User: How can a binder cover exposed aromatic rings and also satisfy the polar backbone of a neighbouring loop? That is the problem at this site on a STAS/SEC14 domain-containing protein from Cytophagales.

Target: MEIKEIQATQLINEDNILFKEPFVTAYFSKELNIVGVVWHGFLKTENYTSTFDRLIEFAENNKVIGFYSDIRDQGVVSIEARKYFESTISPKAKELGIDKTGIVSDSSPFKKYYLNTVIKMTGRPAKIFSDPDKAINFILD

Starting minibinder: SLNMTEEEGLEKIKKIKAKAVRKVKKDAEKYGYSDEDTEEYFLNLSIIFEMFANAPTDKYLLKLAKAEILKKYAKNKYMKELAKEIVEEFN

Advisor: Burying nonpolar surface is generally favorable, but polar groups stripped of water need new partners. Here the binder's second helix lies against target F42 and the loop from V76 to S78, while its third helix meets target P109, F110, Y113 and Y114. All the structures and outcomes are predictions, with no measured affinities behind them. Each variant is made from, and compared with, the best design so far, the incumbent.

User: What do the mutations L43F and Y60Q do together? Binder L43 rests on target F42, and binder Y60 on target Y113.

Advisor: Predicted binding is about the same, so the starting design remains the incumbent. Each new side chain keeps its predecessor's partner, which suggests that neither contact demands an exact shape.

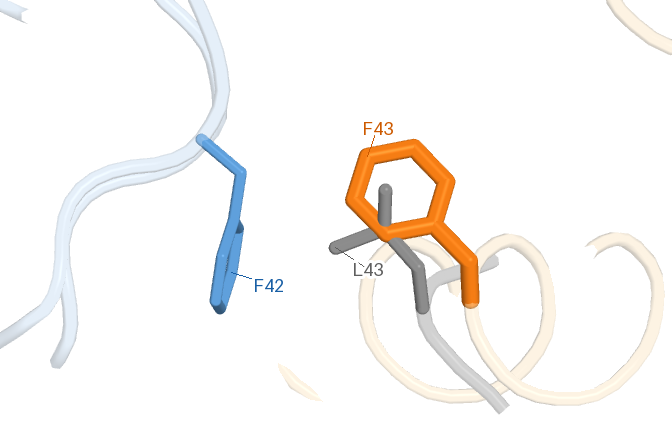
L43F is shown beside target F42, with the old side chain gray, the new one orange and the target blue. Only one of the repeated predictions is pictured each time, with dashes for its possible hydrogen bonds; only those that persist from model to model count as bonds in the text.

User: L61, in the third helix, sits against target F110, Y113 and Y114. What happens with L61N?

Advisor: The variant is a far poorer predicted binder and cannot be placed reliably on the target. A small amide is probably ill suited to a space lined by aromatic rings, where it would shed water for little return.

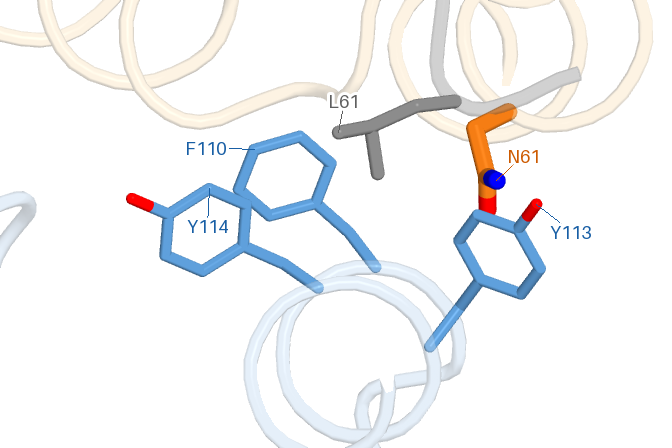
L61N is shown with target F110, Y113 and Y114.

User: And D58V? This aspartate lies in a binder loop and only grazes target Y113.

Advisor: That gives a much poorer predicted binder, with no dependable pose. So slight a contact does not explain the loss, though aspartate may support a turn between the helices that valine disfavors.

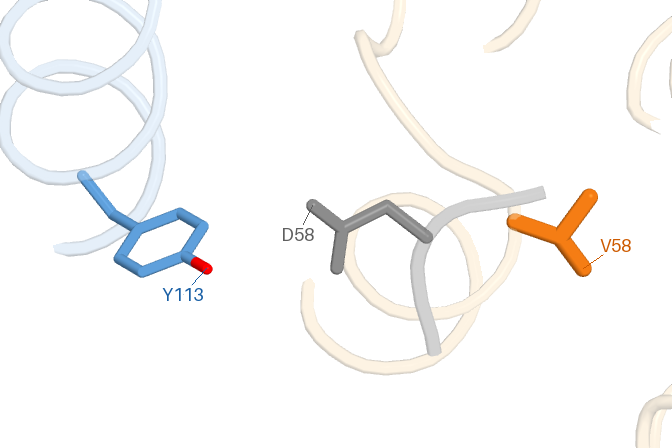
D58V appears near target Y113.

User: What about L61V with A65M? Binder L61 meets the target's aromatic cluster, and A65, a turn along the helix, touches target F110.

Advisor: Together they make a far poorer predicted binder whose placement is uncertain. Valine may fall short of the rings, or methionine may crowd a gap that fits alanine, but the effects cannot be separated.

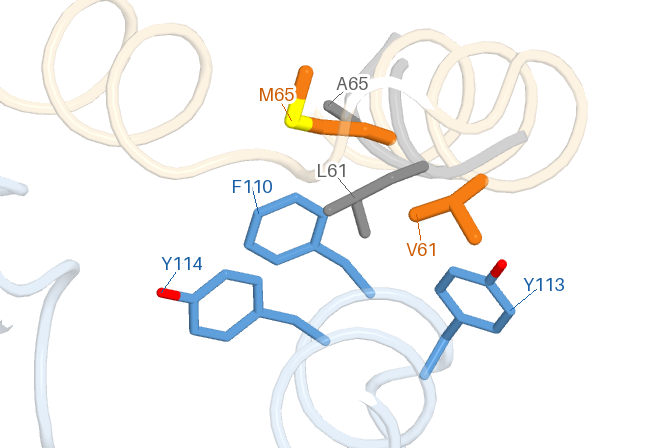
L61V and A65M are drawn with target F110, Y113 and Y114.

User: Suppose E6K is paired with A53G. E6, in the first helix, has no lasting target contact, and A53, in the second, brushes target I79.

Advisor: The result is a much poorer predicted binder, without a trustworthy pose. The contacts offer little explanation. Glycine could loosen the second helix, although the charge reversal may also matter.

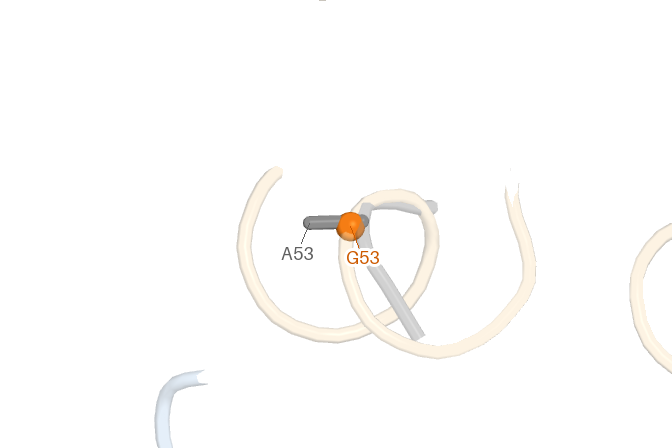
A53G is shown with no target residue near enough to draw.

User: What does L43F do alone, where the leucine touches target F42?

Advisor: It is an equally good predicted binder, or nearly so, and is not kept. The phenylalanine also lies against target F42, apparently gaining nothing from pairing two rings.

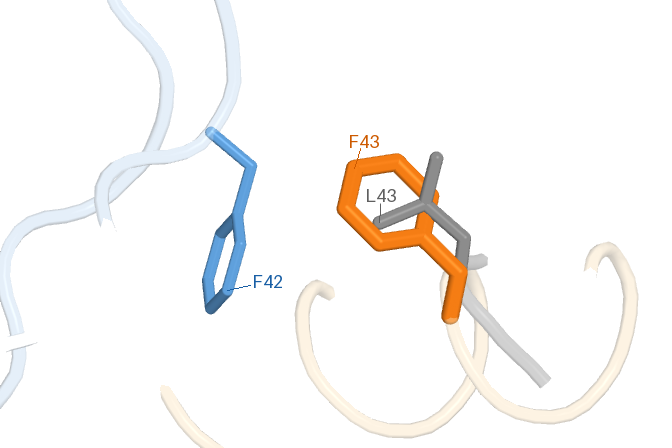
L43F is drawn next to target F42.

User: Binder S46, in the second helix, only skims that same ring. How does S46E fare?

Advisor: Predicted binding hardly moves. Glutamate does reach target F42 and lie against it, but the cost of shielding a charge from water may offset the added contact.

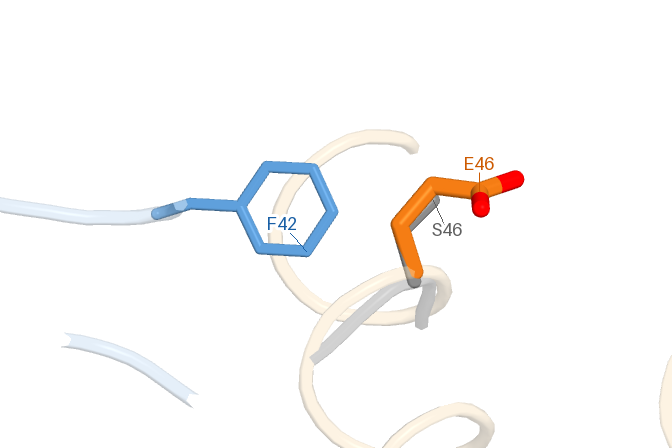
S46E appears beside target F42.

User: What about E6L, replacing the binder glutamate that has no steady partner on the target?

Advisor: The variant is neither a better nor a poorer predicted binder. Leucine finds no steady partner either, so this position seems peripheral.

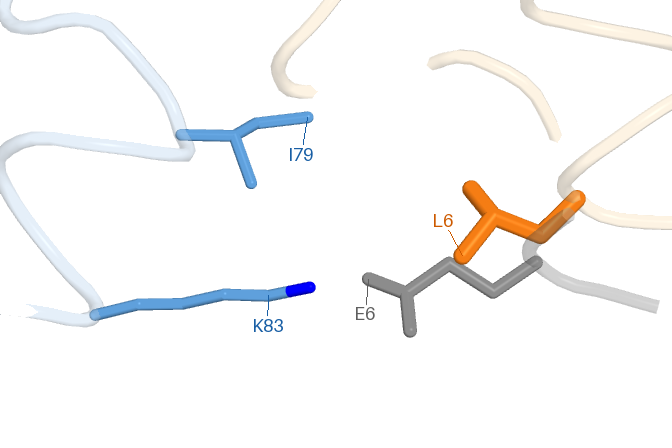
L6 from the E6L mutation is shown with target I79 and K83.

User: And E6W with L10S? Binder E6 is largely clear of the target, while L10, on the same helix, lightly touches target I79.

Advisor: This is a comparable predicted binder, and the starting design still stands. Tryptophan settles against target I79 while serine loses touch with the target, so a small gain may cancel a small loss.

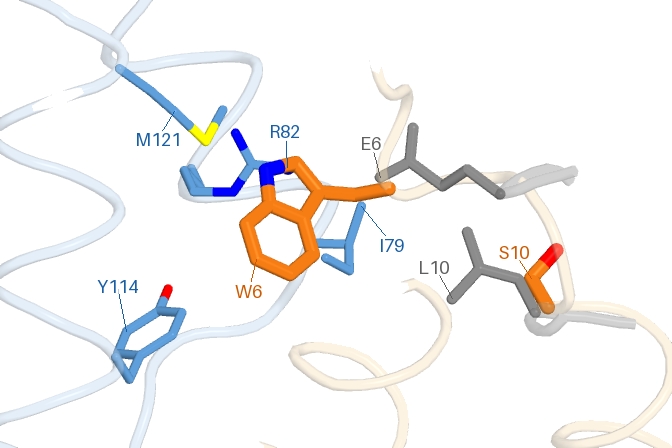
E6W and L10S are drawn with target I79, R82, Y114 and M121.

User: Binder E50 lies against target F42, V76 and S78, close to the like charge of target E80. What if E50K accompanies L61K, at the leucine facing the aromatic cluster?

Advisor: The pair yields a far poorer predicted binder with no settled position on the target. Burying a charge at binder position 61 is a plausible cause, in keeping with L61N, but E50K is not tested alone.

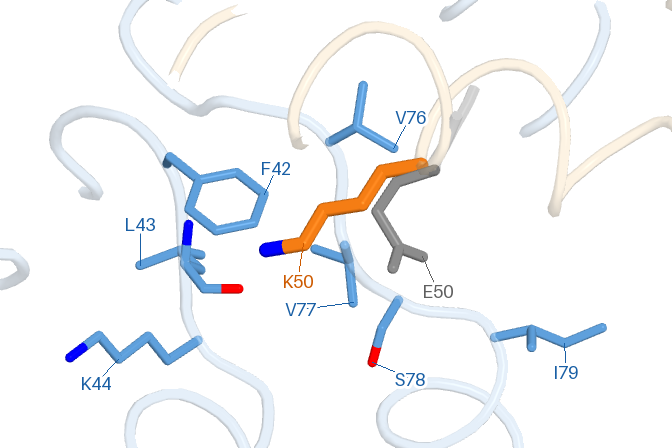
E50K is shown among target residues including F42, V76, V77 and S78.

User: How does D58I fare, at the loop aspartate on the fringe of target Y113?

Advisor: It is a much poorer predicted binder, and its pose is unresolved. Isoleucine and valine are both nonpolar and branched near the backbone, which strengthens the inference that this binder loop needs aspartate's polarity or conformational preferences.

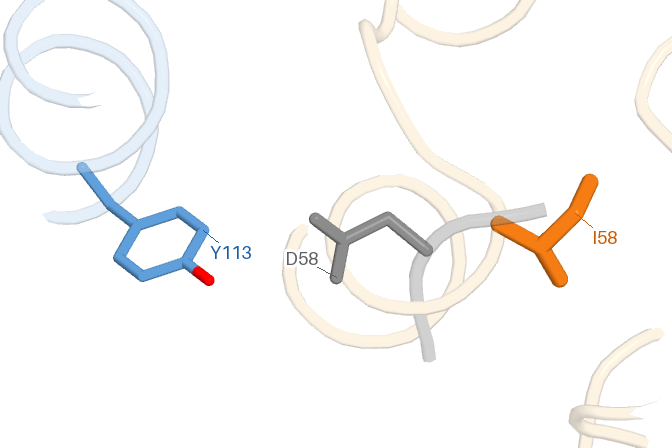
D58I appears near target Y113.

User: L64, in the third helix, covers target P109, F110 and Y113. What follows from L64H?

Advisor: A poorer predicted binder results, though the loss is smaller than with L61N. Its contacts cannot be assigned with confidence. Histidine is probably too polar and flat to replace leucine against these rings.

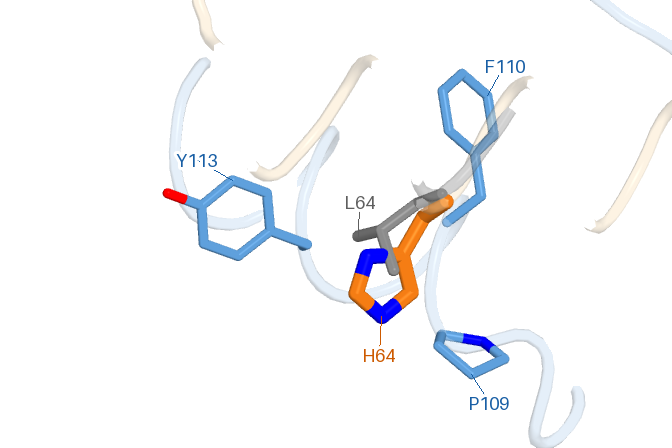
L64H is drawn with target P109, F110 and Y113.

User: Y60F removes the hydroxyl from the binder tyrosine resting on target Y113. Does that matter?

Advisor: Predicted binding is essentially unchanged, so the tyrosine stays. Phenylalanine keeps the contact, implying that the hydroxyl contributes little.

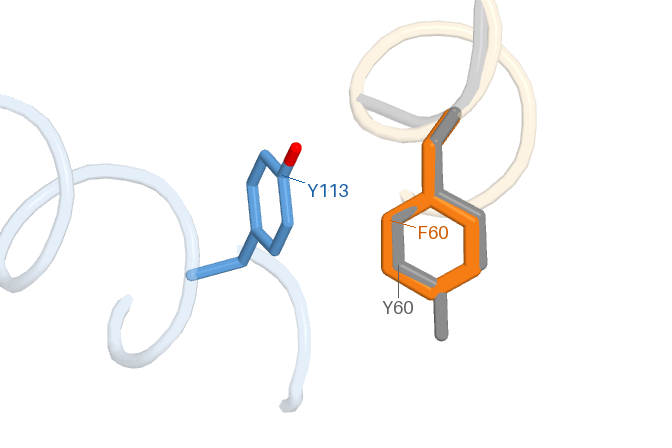
Y60F is shown beside target Y113.

User: What about E50N? The glutamate, in the second helix, touches target F42, V76 and S78 and sits near target E80.

Advisor: This variant is a better predicted binder and becomes the incumbent. Asparagine hydrogen-bonds to the backbone of target V76 and fits against V76, V77 and S78. The gain may come both from satisfying the loop's backbone and from removing repulsion with target E80.

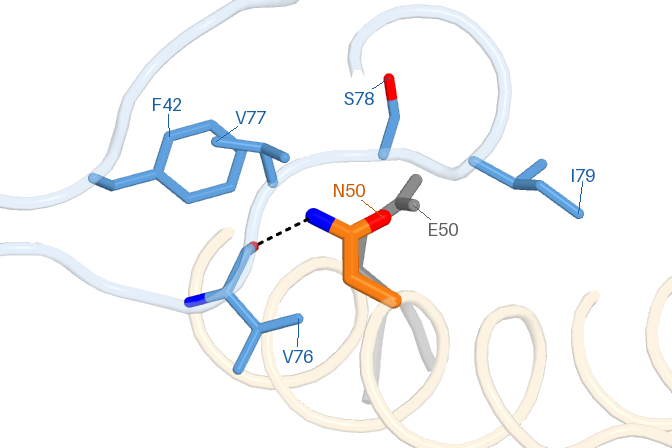
E50N appears with target F42, V76, V77, S78 and I79.

User: In this incumbent, binder N54 hydrogen-bonds to the target's V77 backbone, R82 and Y114, and leans on Y114. What does N54H do?

Advisor: It makes a better predicted binder and is carried forward with E50N. Histidine keeps the bonds to target V77 and R82 and lies against I79, R82 and Y114. The hydrogen bond to Y114 goes, as does binder L10's contact with target I79. The ring probably compensates by filling more space while still offering polar atoms.

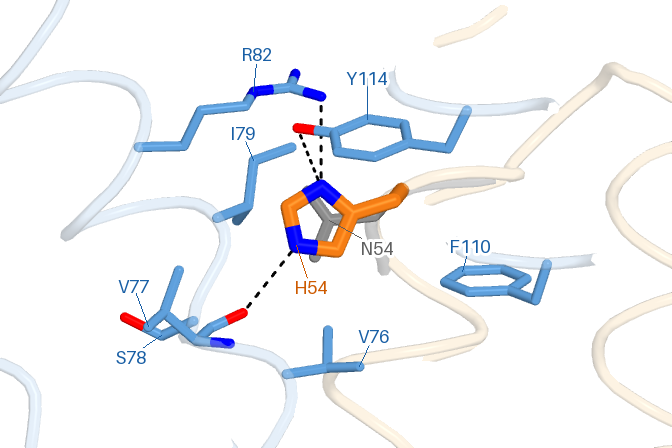
N54H is shown among target residues including V77, I79, R82 and Y114.

User: Suppose L43R and L64K come together. Binder L43 touches target F42, and binder L64 spans target P109, F110 and Y113.

Advisor: The variant is a poorer predicted binder and is dropped. Arginine still meets target F42, but lysine leaves F110 and scarcely reaches P109 and Y113. Binder E68 gains a hydrogen bond to the target's F110 backbone. Lost nonpolar cover at position 64 is the likelier cause, given L64H, though L43R may contribute.

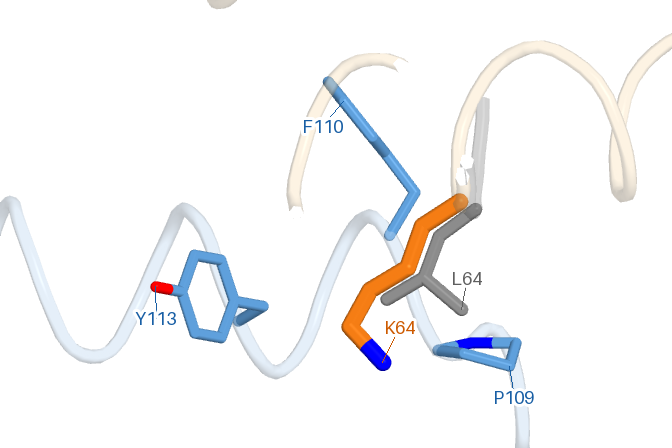
L64K is drawn with target P109, F110 and Y113.

User: And N50V? The binder's asparagine bonds to the target's V76 backbone and lies along V76, V77 and S78.

Advisor: Valine makes it a far poorer predicted binder. Only a contact with target V76 survives, without the hydrogen bond. Since valine is also uncharged, neutrality alone seems insufficient, and the amide's fit to the loop probably matters.

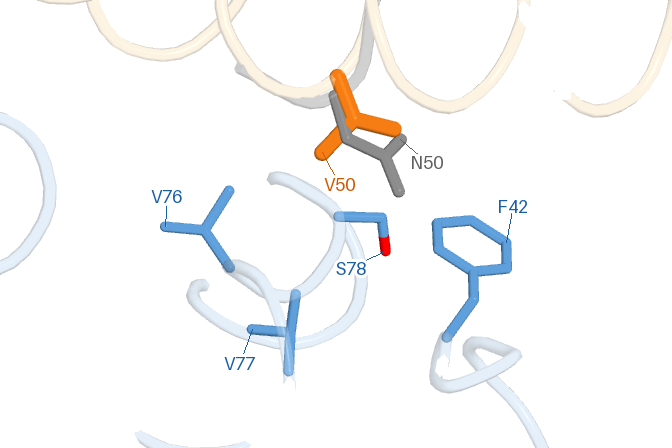
N50V appears with target F42, V76, V77 and S78.

User: What happens with I47N and Y60K? Binder I47, in the second helix, rests on target F42, and binder Y60 on target Y113.

Advisor: The pair gives a better predicted binder, and both mutations join the incumbent. Asparagine trades the F42 contact for a hydrogen bond to the target's V76 backbone, while lysine stays against target Y113. Binder D58 now presses on Y113 too, and binder E68 on target F110. The added backbone bond is a plausible reason, but neither mutation is isolated, so the credit belongs to the pair.

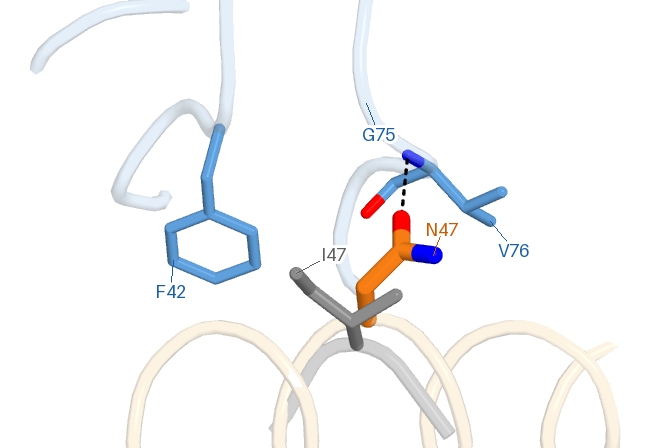
I47N is shown with target F42, G75 and V76.

User: How about M51E with K60Y? Binder M51, in the second helix, touches target V76 and F110, and binder K60 lies on target Y113.

Advisor: This is a far poorer predicted binder, so the incumbent stands. Both new residues keep the old partners, and contacts alone do not explain the drop. Placing a carboxylate between nonpolar side chains is probably costly, although restoring the tyrosine could also play a part.

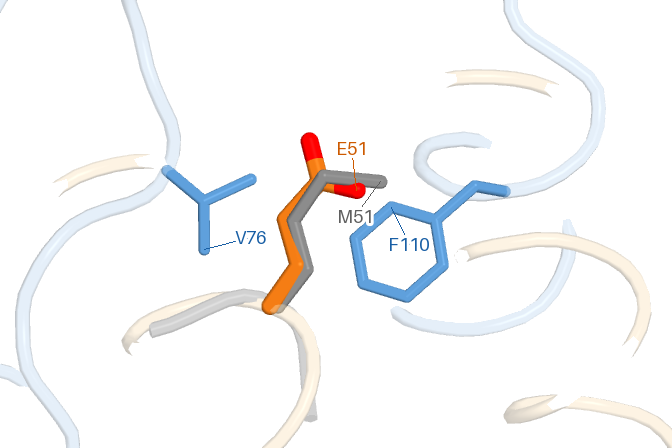
M51E is drawn with target V76 and F110.

User: Which design is best overall?

Advisor: The one carrying I47N, E50N, N54H and Y60K. It is a far better predicted binder than the start, with a confidently modelled interface.

Final design: SLNMTEEEGLEKIKKIKAKAVRKVKKDAEKYGYSDEDTEEYFLNLSNIFNMFAHAPTDKKLLKLAKAEILKKYAKNKYMKELAKEIVEEFN

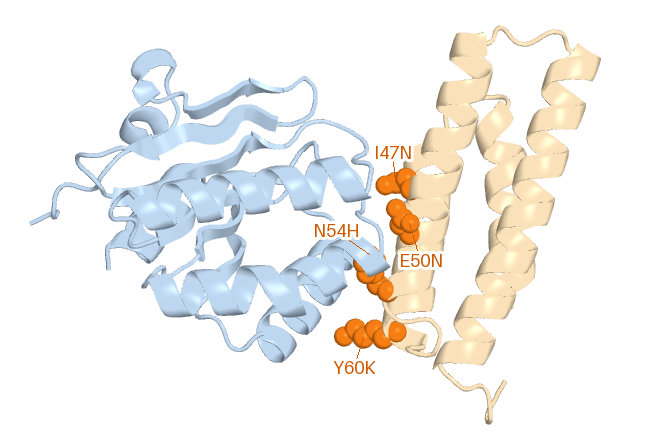
The whole complex shows the target in pale blue, the binder in pale orange and the side chains changed from the start as orange spheres.

User: So what does this target want from a binder?

Advisor: Along the target's V76 to S78 loop, the predictions favor uncharged side chains that can hydrogen-bond to backbone. Binder N47 and N50 engage target V76, while binder H54 engages target V77 and R82 and rests on Y114.

Around the target's P109, F110, Y113 and Y114, they favor nonpolar cover, most clearly leucine at binder positions 61 and 64. Binder M51 and A65 appear to belong to this patch, though they are changed only in pairs. At its rim, binder E68 hydrogen-bonds to target S108, and binder D58, worth preserving in its loop, bonds to target Y113 in the final design. Binder positions 6, 43, 46 and 60 allow some variety.

The predictions argue against polar or charged residues in the nonpolar patch, branched nonpolar residues at binder position 58, and valine or glutamate at position 50. They favor a binder that offers hydrocarbon to the target's aromatic cluster and hydrogen bonds to its exposed backbone.